Sequence changes in a minibinder designed against a Nocardia MarR family regulator

The target was a MarR family transcriptional regulator from Nocardia.

Target sequence: MRTSQRSAHPRDETGVPKPLGYWVKHVHDRLESNLAAQLREFGLDRRSWQVLNTIAHGPVDQAAIDRALAPFLDSDEPTVAPYVARLATRGLVQVDHAGYYVLTPEGAALHEPAADRIHAGRLATTAGISPTEYAQLLGLLRRVAENVDAVHAQWK

Starting binder sequence: MVEERYKNTKKYLRKYYSEEEVEQIMKELKELAEEYAKENEDKGISYDEALNFMLIAVSYYLLGYI

Folding the sequences together gives this model.
């Protein structure tokens, strides 16, 4: 499998179309690195963004964030506390009188353009793809994922 | 408190989904919240706490990816 920068037309010299696994890996790797680059402009990483964005949607305590994000935290990330602490040190979040995290005015001022930047990136990623085509793509990917899961379950 | 998160989650989802899709997503989240609260009654978890959990989780699944 290859993630080559050589061509916008990802066929090799044999004319054989690149297979599903190539495209899945290529898209995933580039979405991740694009998101990281976008967040870096705001001094954020994926985890600090996830925490900031969760707080932006409404008051929340750390336990609630930890519970909701637990399936996504790595084994060396037992809580979101380090990310909350970093956001608080930057003056982006604070604890309100009821004990919940909320955005500061500075946090809201950073969150809005960061959310817009990420949204613009997502729109650009699907440029020229109709809503119907996008829905078809997602449906096909879901069906492949179900088949992969079924095959994976056989090796338990 | 969960009402604010519910409203903001819908607002955010509308950036990416049709109104019909957003309503279906919200319906499914409420159903999951009902199931979660029922399964965890012995832990004192209310429906509102379960819904808050689901709203946070969906934000991560949907808003952290393309």
């Amino acid at each position: 499998m290859r993630t080559s920068q050589r061509s916008a037309h990802p066929r090799d010299e044999t004319g054989v179309p690149k297979p599903l696994g190539y495209w899945v890996k290529h898209v995933h790797d580039r979405l991740e690195s694009n998101l990281a680059a976008q967040l870096r402009e705001f001094g954020l990483d994926r985890r600090s963004w996830q925490v900031l964005n969760t707080i932006a949607h409404g008051p929340v305590d750390q336990a609630a964030i930890d519970r909701a994000l637990a399936p996504f935290l790595d084994s060396d990330e037992p809580t979101v506390a380090p990310y909350v602490a970093r956001l608080a040190t930057r003056g982006l979040v604070q604890v309100d009188h009821a004990g919940y995290y909320v955005l500061t005015p500075e946090g809201a001022a950073l969150h809005e353009p960061a959310a817009d930047r990420i949204h613009a990136g997502r729109l650009a990623t699907t440029a020229g793809i109709s809503p119907t085509e996008y829905a078809q793509l997602l449906g096909l990917l879901r069906r492949v994922a179900e088949n992969v899961d079924a095959v994976h379950a056989q090796w338990k | 408190m969960v009402e604010e998160r519910y409203k903001n989650t819908k607002k955010y989802l509308r950036k990416y989904y049709s109104e019909e899709e957003v309503e279906q997503i919200m319906k499914e989240l409420k159903e999951l919240a009902e199931e979660y609260a029922k399964e965890n009654e012995d832990k004192g978890i209310s429906y509102d706490e379960a819904l808050n959990f689901m709203l946070i989780a969906v934000s991560y699944y949907l808003l952290g990816y393309i």

All structures and binding outcomes described here were predicted by computer, and none was measured.

The first variant carried Y61H, in the binder's third helix, where Tyr61 lay against target Phe72. It was predicted to bind about as well as its parent, the starting design, which was retained. His61 made no stable contact, and the binder shifted, gaining first-helix contacts with target His57, His111 and Asp116. These may have offset the lost aromatic packing.

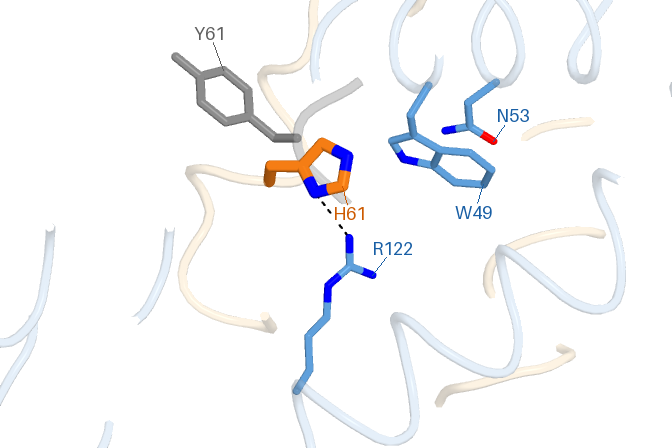
Y61H near target Trp49, Asn53 and Arg122, with the old binder laid onto the new pose, the old side chain gray, the new one orange and target residues blue. The close-ups each come from a single predicted structure, whose polar contacts are dashed; some don't hold up in repeat predictions, and the text doesn't count them.

The change A57R, also in the third helix, replaced an alanine that only grazed target Ala68. The modelled interface was better than the parent's, and this variant became the parent. Arg57 hydrogen-bonded to the backbone of Ala68 and packed against Ala68 and Phe72. Arginine probably suited the site because its long aliphatic stem can cover nonpolar surface while its tip donates to a backbone carbonyl.

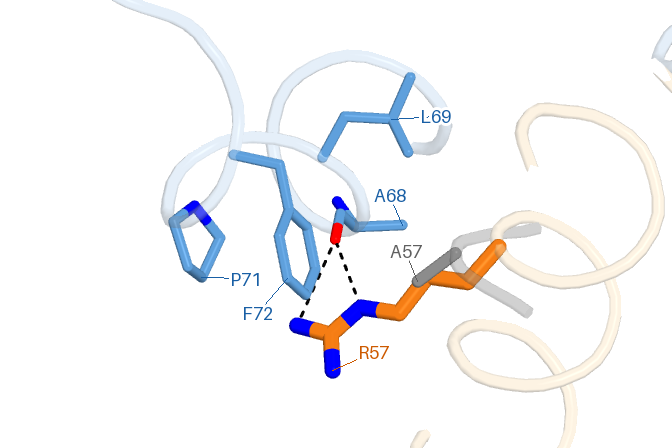
A57R with target Ala68, Leu69, Pro71 and Phe72.

Y60F removed the hydroxyl from binder Tyr60, which packed against target Gln50, Val51, Leu69 and Val80 and bonded to Gln50 through its backbone. The change was expected to make little difference to binding and was not kept. Phe60 preserved that bond and lay against Arg47, Gln50, Leu69 and Phe72, suggesting that the ring mattered more than the hydroxyl.

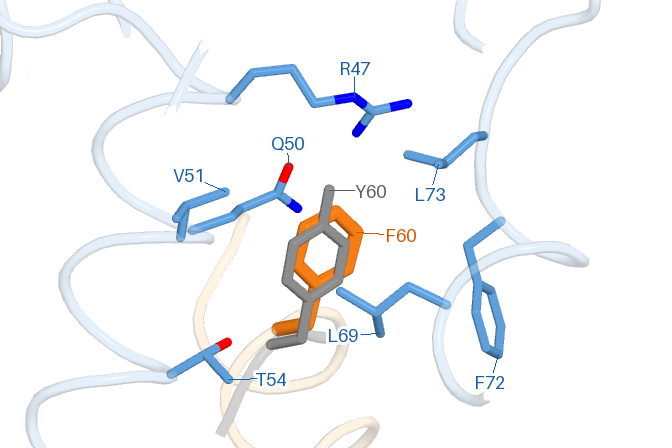
Y60F with target Arg47, Gln50, Val51, Thr54, Leu69, Phe72 and Leu73.

N52R altered a third-helix residue that had no persistent contact with the target. Of variant and parent, the variant was predicted to bind more tightly, and it became the new parent. Arg52 brushed target Pro59, Val60, Ala64 and Tyr100. Its length may have brought this surface within reach, although such light contacts did not fully explain the gain.

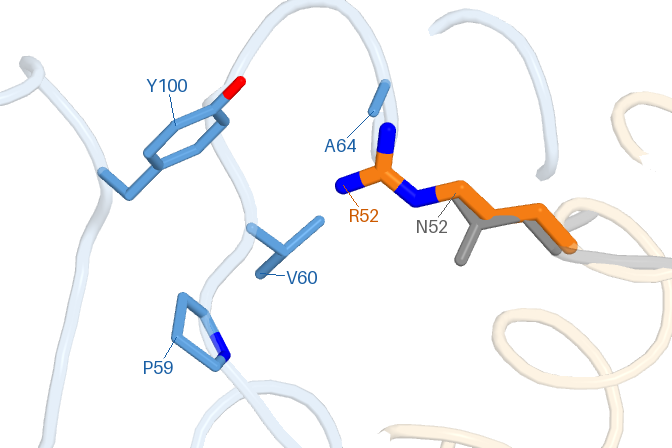
N52R with target Pro59, Val60, Ala64 and Tyr100.

V22T placed a hydroxyl in the binder's second helix, at a valine that did not engage the target. The computed interaction was weaker than the parent's, and the change was dropped. Thr22 made no lasting contact either, so the interface offered no explanation.

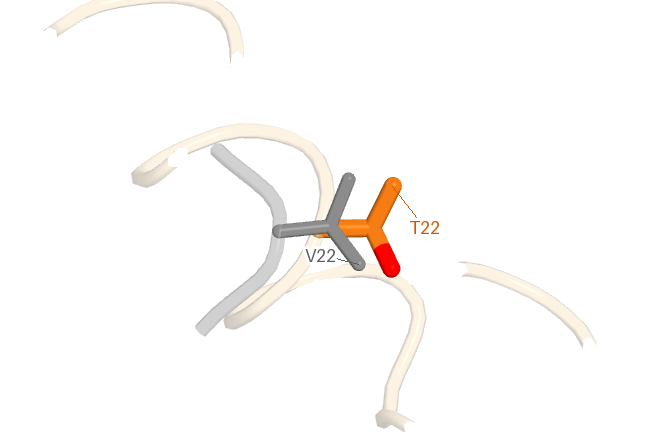
V22T, with no target residue close enough to be drawn.

L62I exchanged a third-helix leucine, also without regular target contact, for its isomer. The predicted interface was worse, and the parent stood. Ile62 made only glancing contact with target His57. Branching near the backbone may have fitted the helix less well in this parent, but the contacts showed no clear cause.

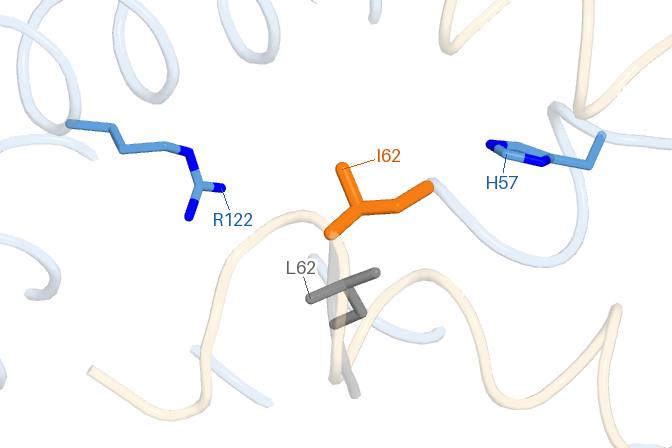
L62I with target His57 and Arg122.

Y60R put a charged side chain in place of the binder ring that rested on target Gln50, Val51, Leu69 and Val80. This was expected to weaken binding greatly and was discarded. Arg60 reached Gln50, Leu69 and Phe72 but lost the backbone bond to Gln50. Since phenylalanine had been tolerated, this largely nonpolar site beside target Arg47 appeared to prefer a ring to a flexible cation.

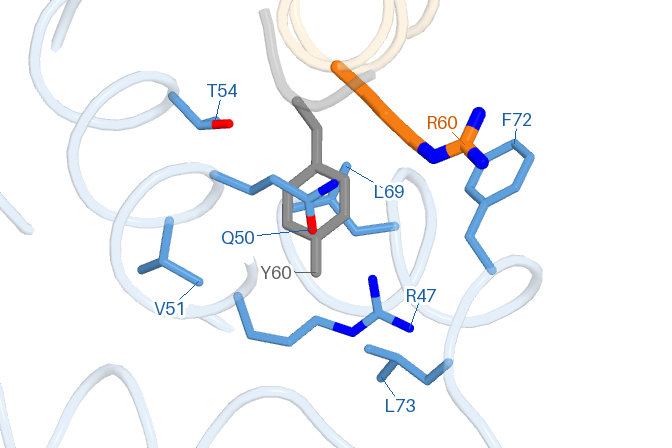
Y60R with target Arg47, Gln50, Val51, Thr54, Leu69, Phe72 and Leu73.

The next variant combined I56V and L63F in the third helix. Ile56 packed against target Val60, Ala64 and Ala68, while Leu63 skimmed Trp49, Asn53, His57 and Arg122. Set against the parent, the variant was predicted to bind more weakly and was not adopted. Val56 touched only Ala68, Phe63 found no stable partner, and binder Tyr60 lost its backbone bond to Gln50. Too little bulk at 56, too much at 63, or both could have been responsible.

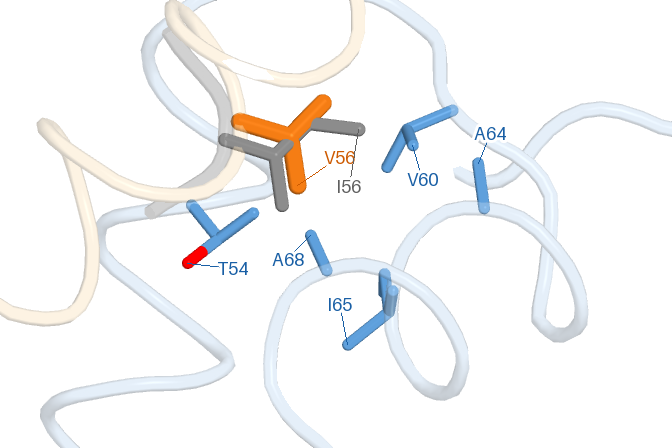
I56V with target Thr54, Val60, Ala64, Ile65 and Ala68.

R5Y and R52T replaced two binder arginines together. Arg5, in the first helix, bonded to the backbone of target Thr54 and Gly58 and packed on Thr54 and His57; Arg52 lightly met Pro59, Val60, Ala64 and Tyr100. The pair gave a much weaker modelled interaction and was rejected. Tyr5 kept the Thr54 bond but not the one to Gly58, Thr52 lost contact, and binder Ile56 left Val60 and Ala64. The binder's hold around this target loop seemed to loosen, though neither change could be singled out.

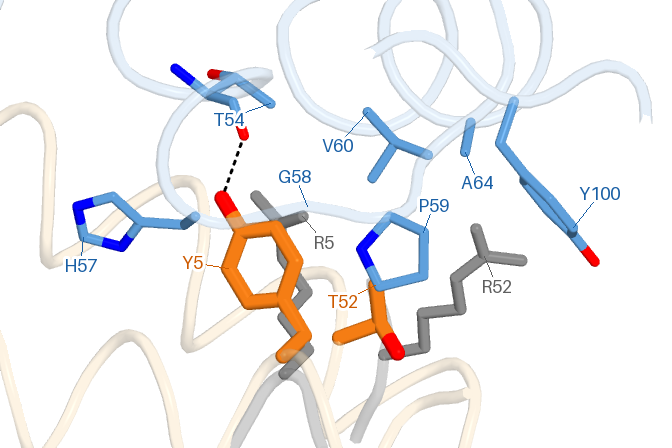
R5Y and R52T with target Thr54, His57, Gly58, Pro59, Val60, Ala64 and Tyr100.

K15H was paired with R57I. Lys15, in the binder's first helix, formed salt bridges with target Glu112 and Asp116, and Arg57 bonded to the Ala68 backbone and packed on Ala68 and Phe72. The predicted interface was far worse, so the parent remained. The model could not place the variant reliably, leaving its contacts unknown. Histidine is short and mostly uncharged, and isoleucine has no side-chain donor, so either change could have removed a polar anchor.

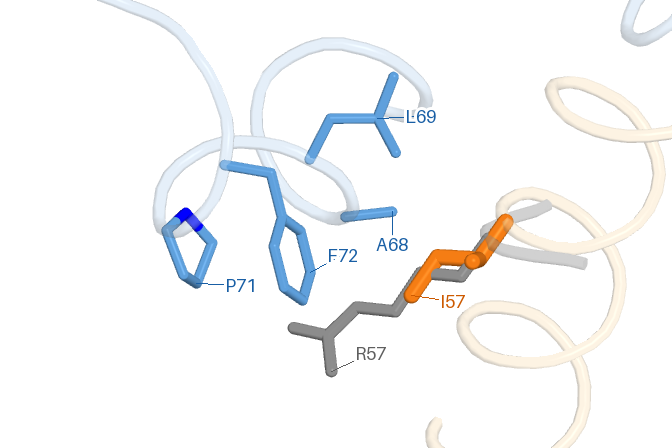
R57I with target Ala68, Leu69, Pro71 and Phe72, the variant laid onto the parent's pose.

R57F, made alone, put an aromatic ring where binder Arg57 met target Ala68 and Phe72. It was expected to weaken binding and was not retained. Phe57 packed on Phe72 but lost both the hydrogen bond and the packing with Ala68. Aromatic contact apparently could not replace what arginine supplied.

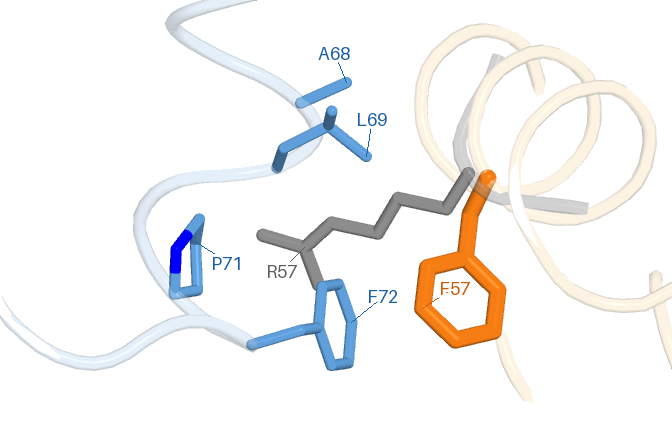
R57F with target Ala68, Leu69, Pro71 and Phe72.

I56A shortened the binder side chain that sat on target Val60, Ala64 and Ala68. Compared with the parent, this variant was predicted to bind far more weakly, and it was set aside. No dependable binding arrangement emerged. A methyl group was probably too small to cover this hydrophobic patch, which implied a central role for Ile56.

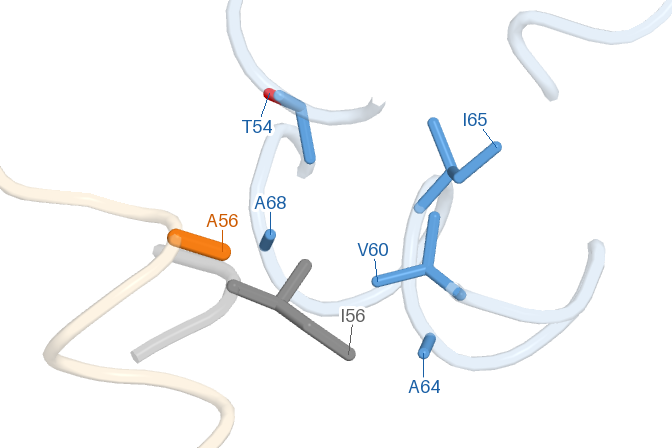
I56A with target Thr54, Val60, Ala64, Ile65 and Ala68.

S59M enlarged a third-helix serine that lay against target His57 and bonded through its backbone to Asn53. The computed interaction was much weaker than the parent's, and the change was dropped. Met59 preserved both contacts, but binder Thr9 lost its hydrogen bond and packing with His57, and Ile56 lost Val60. The longer side chain may have crowded His57 and disturbed its other partners.

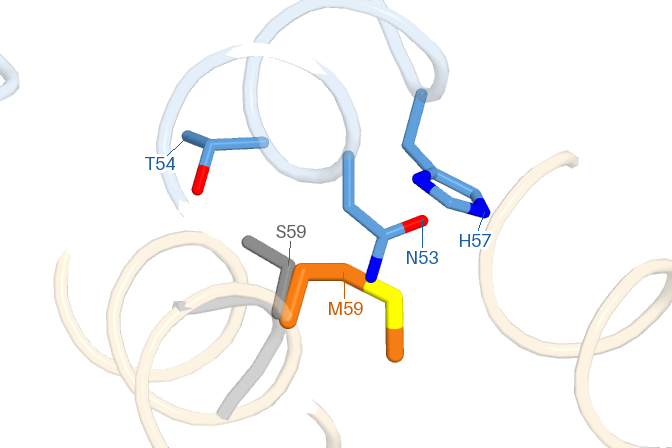
S59M with target Asn53, Thr54 and His57.

I56L changed the shape, but not the size, of the binder residue covering target Val60, Ala64 and Ala68. The modelled interface was worse, and the parent was kept. Leu56 retained all three partners and added a backbone bond to Thr54, but binder Phe53 lost Ala68, and Ser59 moved from His57 toward Gln50. Isoleucine's branching probably seated the helix better, since an equal volume was not enough.

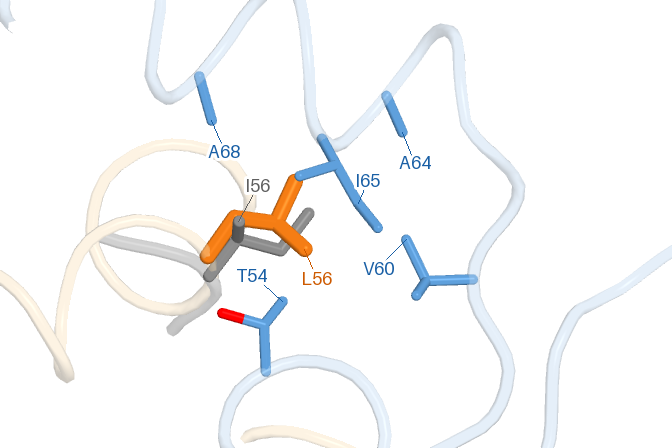
I56L with target Thr54, Val60, Ala64, Ile65 and Ala68.

L62I was then combined with L63A. Binder Leu62 had no consistent target contact, and Leu63 only skirted Trp49, Asn53, His57 and Arg122. Together the changes were expected to make binding much tighter, and the variant became the parent. Ile62 made no steady contact, whereas Ala63 packed on Trp49, Gln50 and Asn53 and bonded to Trp49 through its backbone. Binder Tyr12 also reached target Asn53, and Glu21 hydrogen-bonded to target Tyr134. Because L62I alone had been unfavorable, the gain probably came from L63A, whose small side chain could let the helix settle closer, although it was not tested separately.

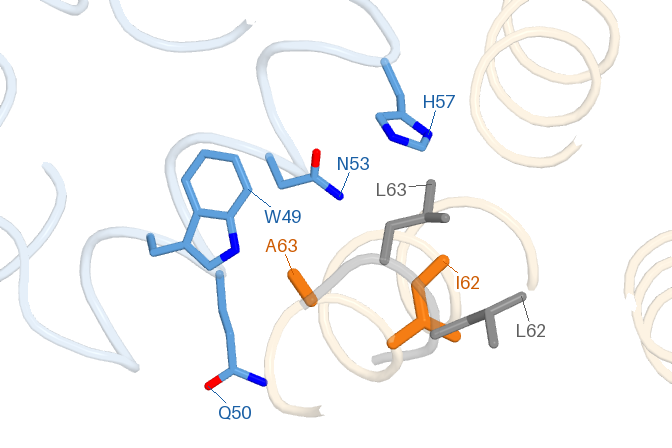
L63A and L62I with target Trp49, Gln50, Asn53 and His57.

R57L replaced the binder arginine that now packed on target Ala68, Pro71 and Phe72 and still bonded to the Ala68 backbone. Relative to the new parent, the variant was predicted to bind far more weakly and was rejected. Leu57 kept Ala68 and Phe72 but lost Pro71 and the hydrogen bond, while binder Glu21 parted from Tyr134 and Leu138. As with phenylalanine, nonpolar packing seemed insufficient without arginine's reach and donor groups.

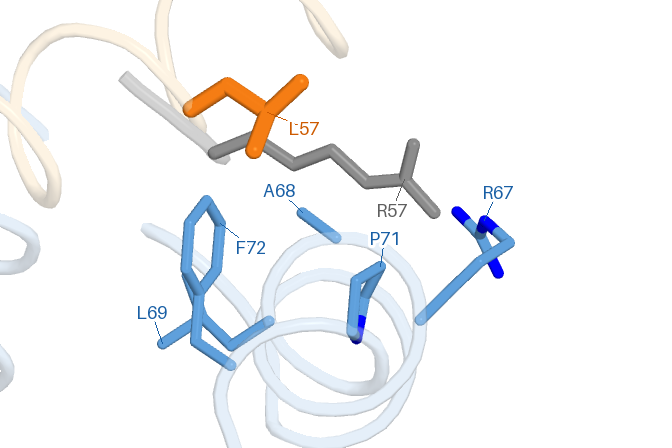
R57L with target Arg67, Ala68, Leu69, Pro71 and Phe72.

E28F was made together with G64Q. Glu28, in the binder's second helix, formed a salt bridge with target Arg142, and Gly64, in the third, made a backbone bond to Arg46. The double variant had a much weaker predicted interaction and was not kept. Phe28 had no stable partner, and Gln64 bonded to Gln50 instead of Arg46; the Tyr12 contact with Asn53 and the Glu21 contact with Tyr134 also disappeared. The lost charge pair, the added bulk at 64, or both may have been the cause.

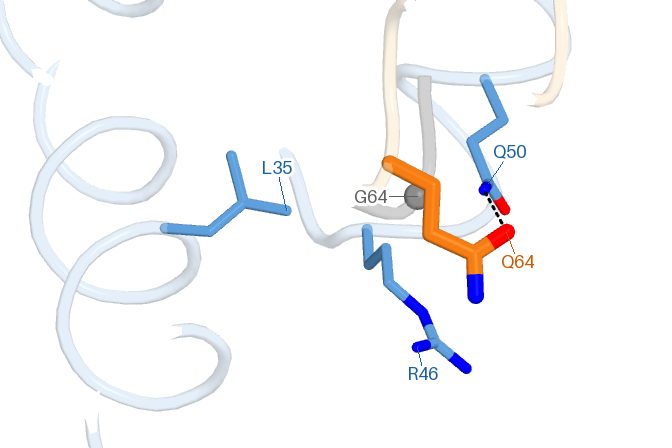
G64Q with target Leu35, Arg46 and Gln50.

S59L and Y61T changed two third-helix residues: Ser59, which lay on target His57 and made a backbone bond to Asn53, and Tyr61, which packed on Phe72. The modelled interface was far worse, and the parent was retained. Leu59 touched His57 but lost the Asn53 bond, Thr61 only brushed Gln50 and Phe72, and binder Arg5 and Thr9 lost contacts with His57. The resemblance to S59M suggested crowding at 59, although Y61T could have contributed.

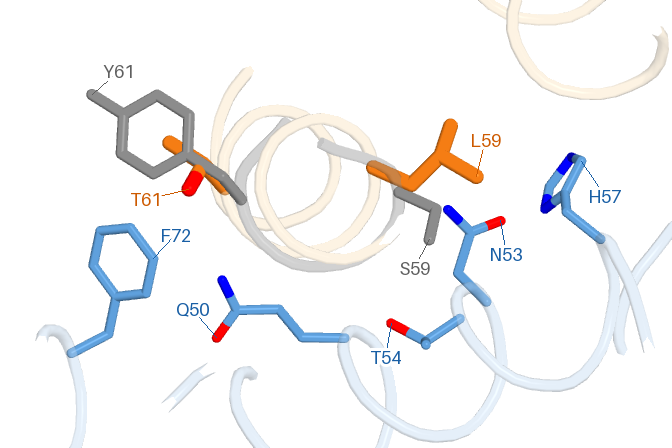
S59L and Y61T with target Gln50, Asn53, Thr54, His57 and Phe72.

The best design overall carried N52R, A57R, L62I and L63A. It was predicted to bind far better than the starting design, with a confidently modelled interface.

Final binder sequence: MVEERYKNTKKYLRKYYSEEEVEQIMKELKELAEEYAKENEDKGISYDEALRFMLIRVSYYIAGYI

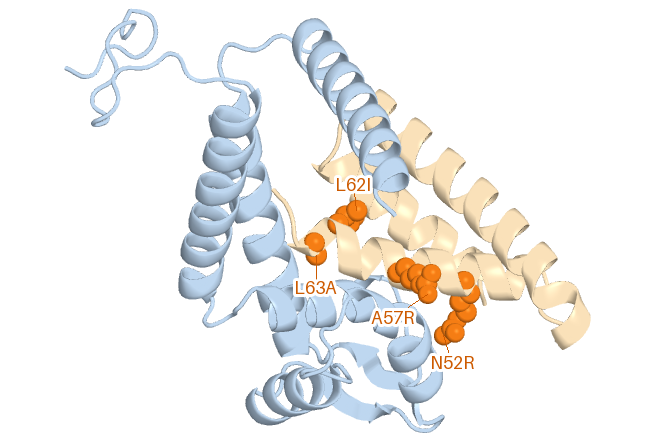
The final complex, with the target pale blue, the binder pale orange and side chains that differ from the start shown as orange spheres.

The predictions favored a closely seated third helix in the binder. It needed isoleucine at 56, over target Val60, Ile65 and Ala68, and an aromatic ring at 60, among Gln50, Val51, Leu69 and Phe72. Arginine was preferred at 57, where it joined packing to a bond with the Ala68 backbone, and at 52, where in the final model it bonded to the Pro59 backbone and paired with Asp61. Small residues appeared best where the helix passed close to the target: serine at 59, alanine at 63 and, less certainly, glycine at 64.

Elsewhere, binder Arg5, Asn8, Thr9 and Tyr12 gathered around target His57, Lys15 paired with Glu112 and Asp116, Glu21 bonded to Tyr134, and Glu28 paired with Arg142. These contacts seemed worth preserving, though none of the residues was changed alone. The predictions argued against shrinking or reshaping Ile56, placing a purely nonpolar residue at 57, putting a positive charge at 60, and adding bulk at 59 or, probably, 63.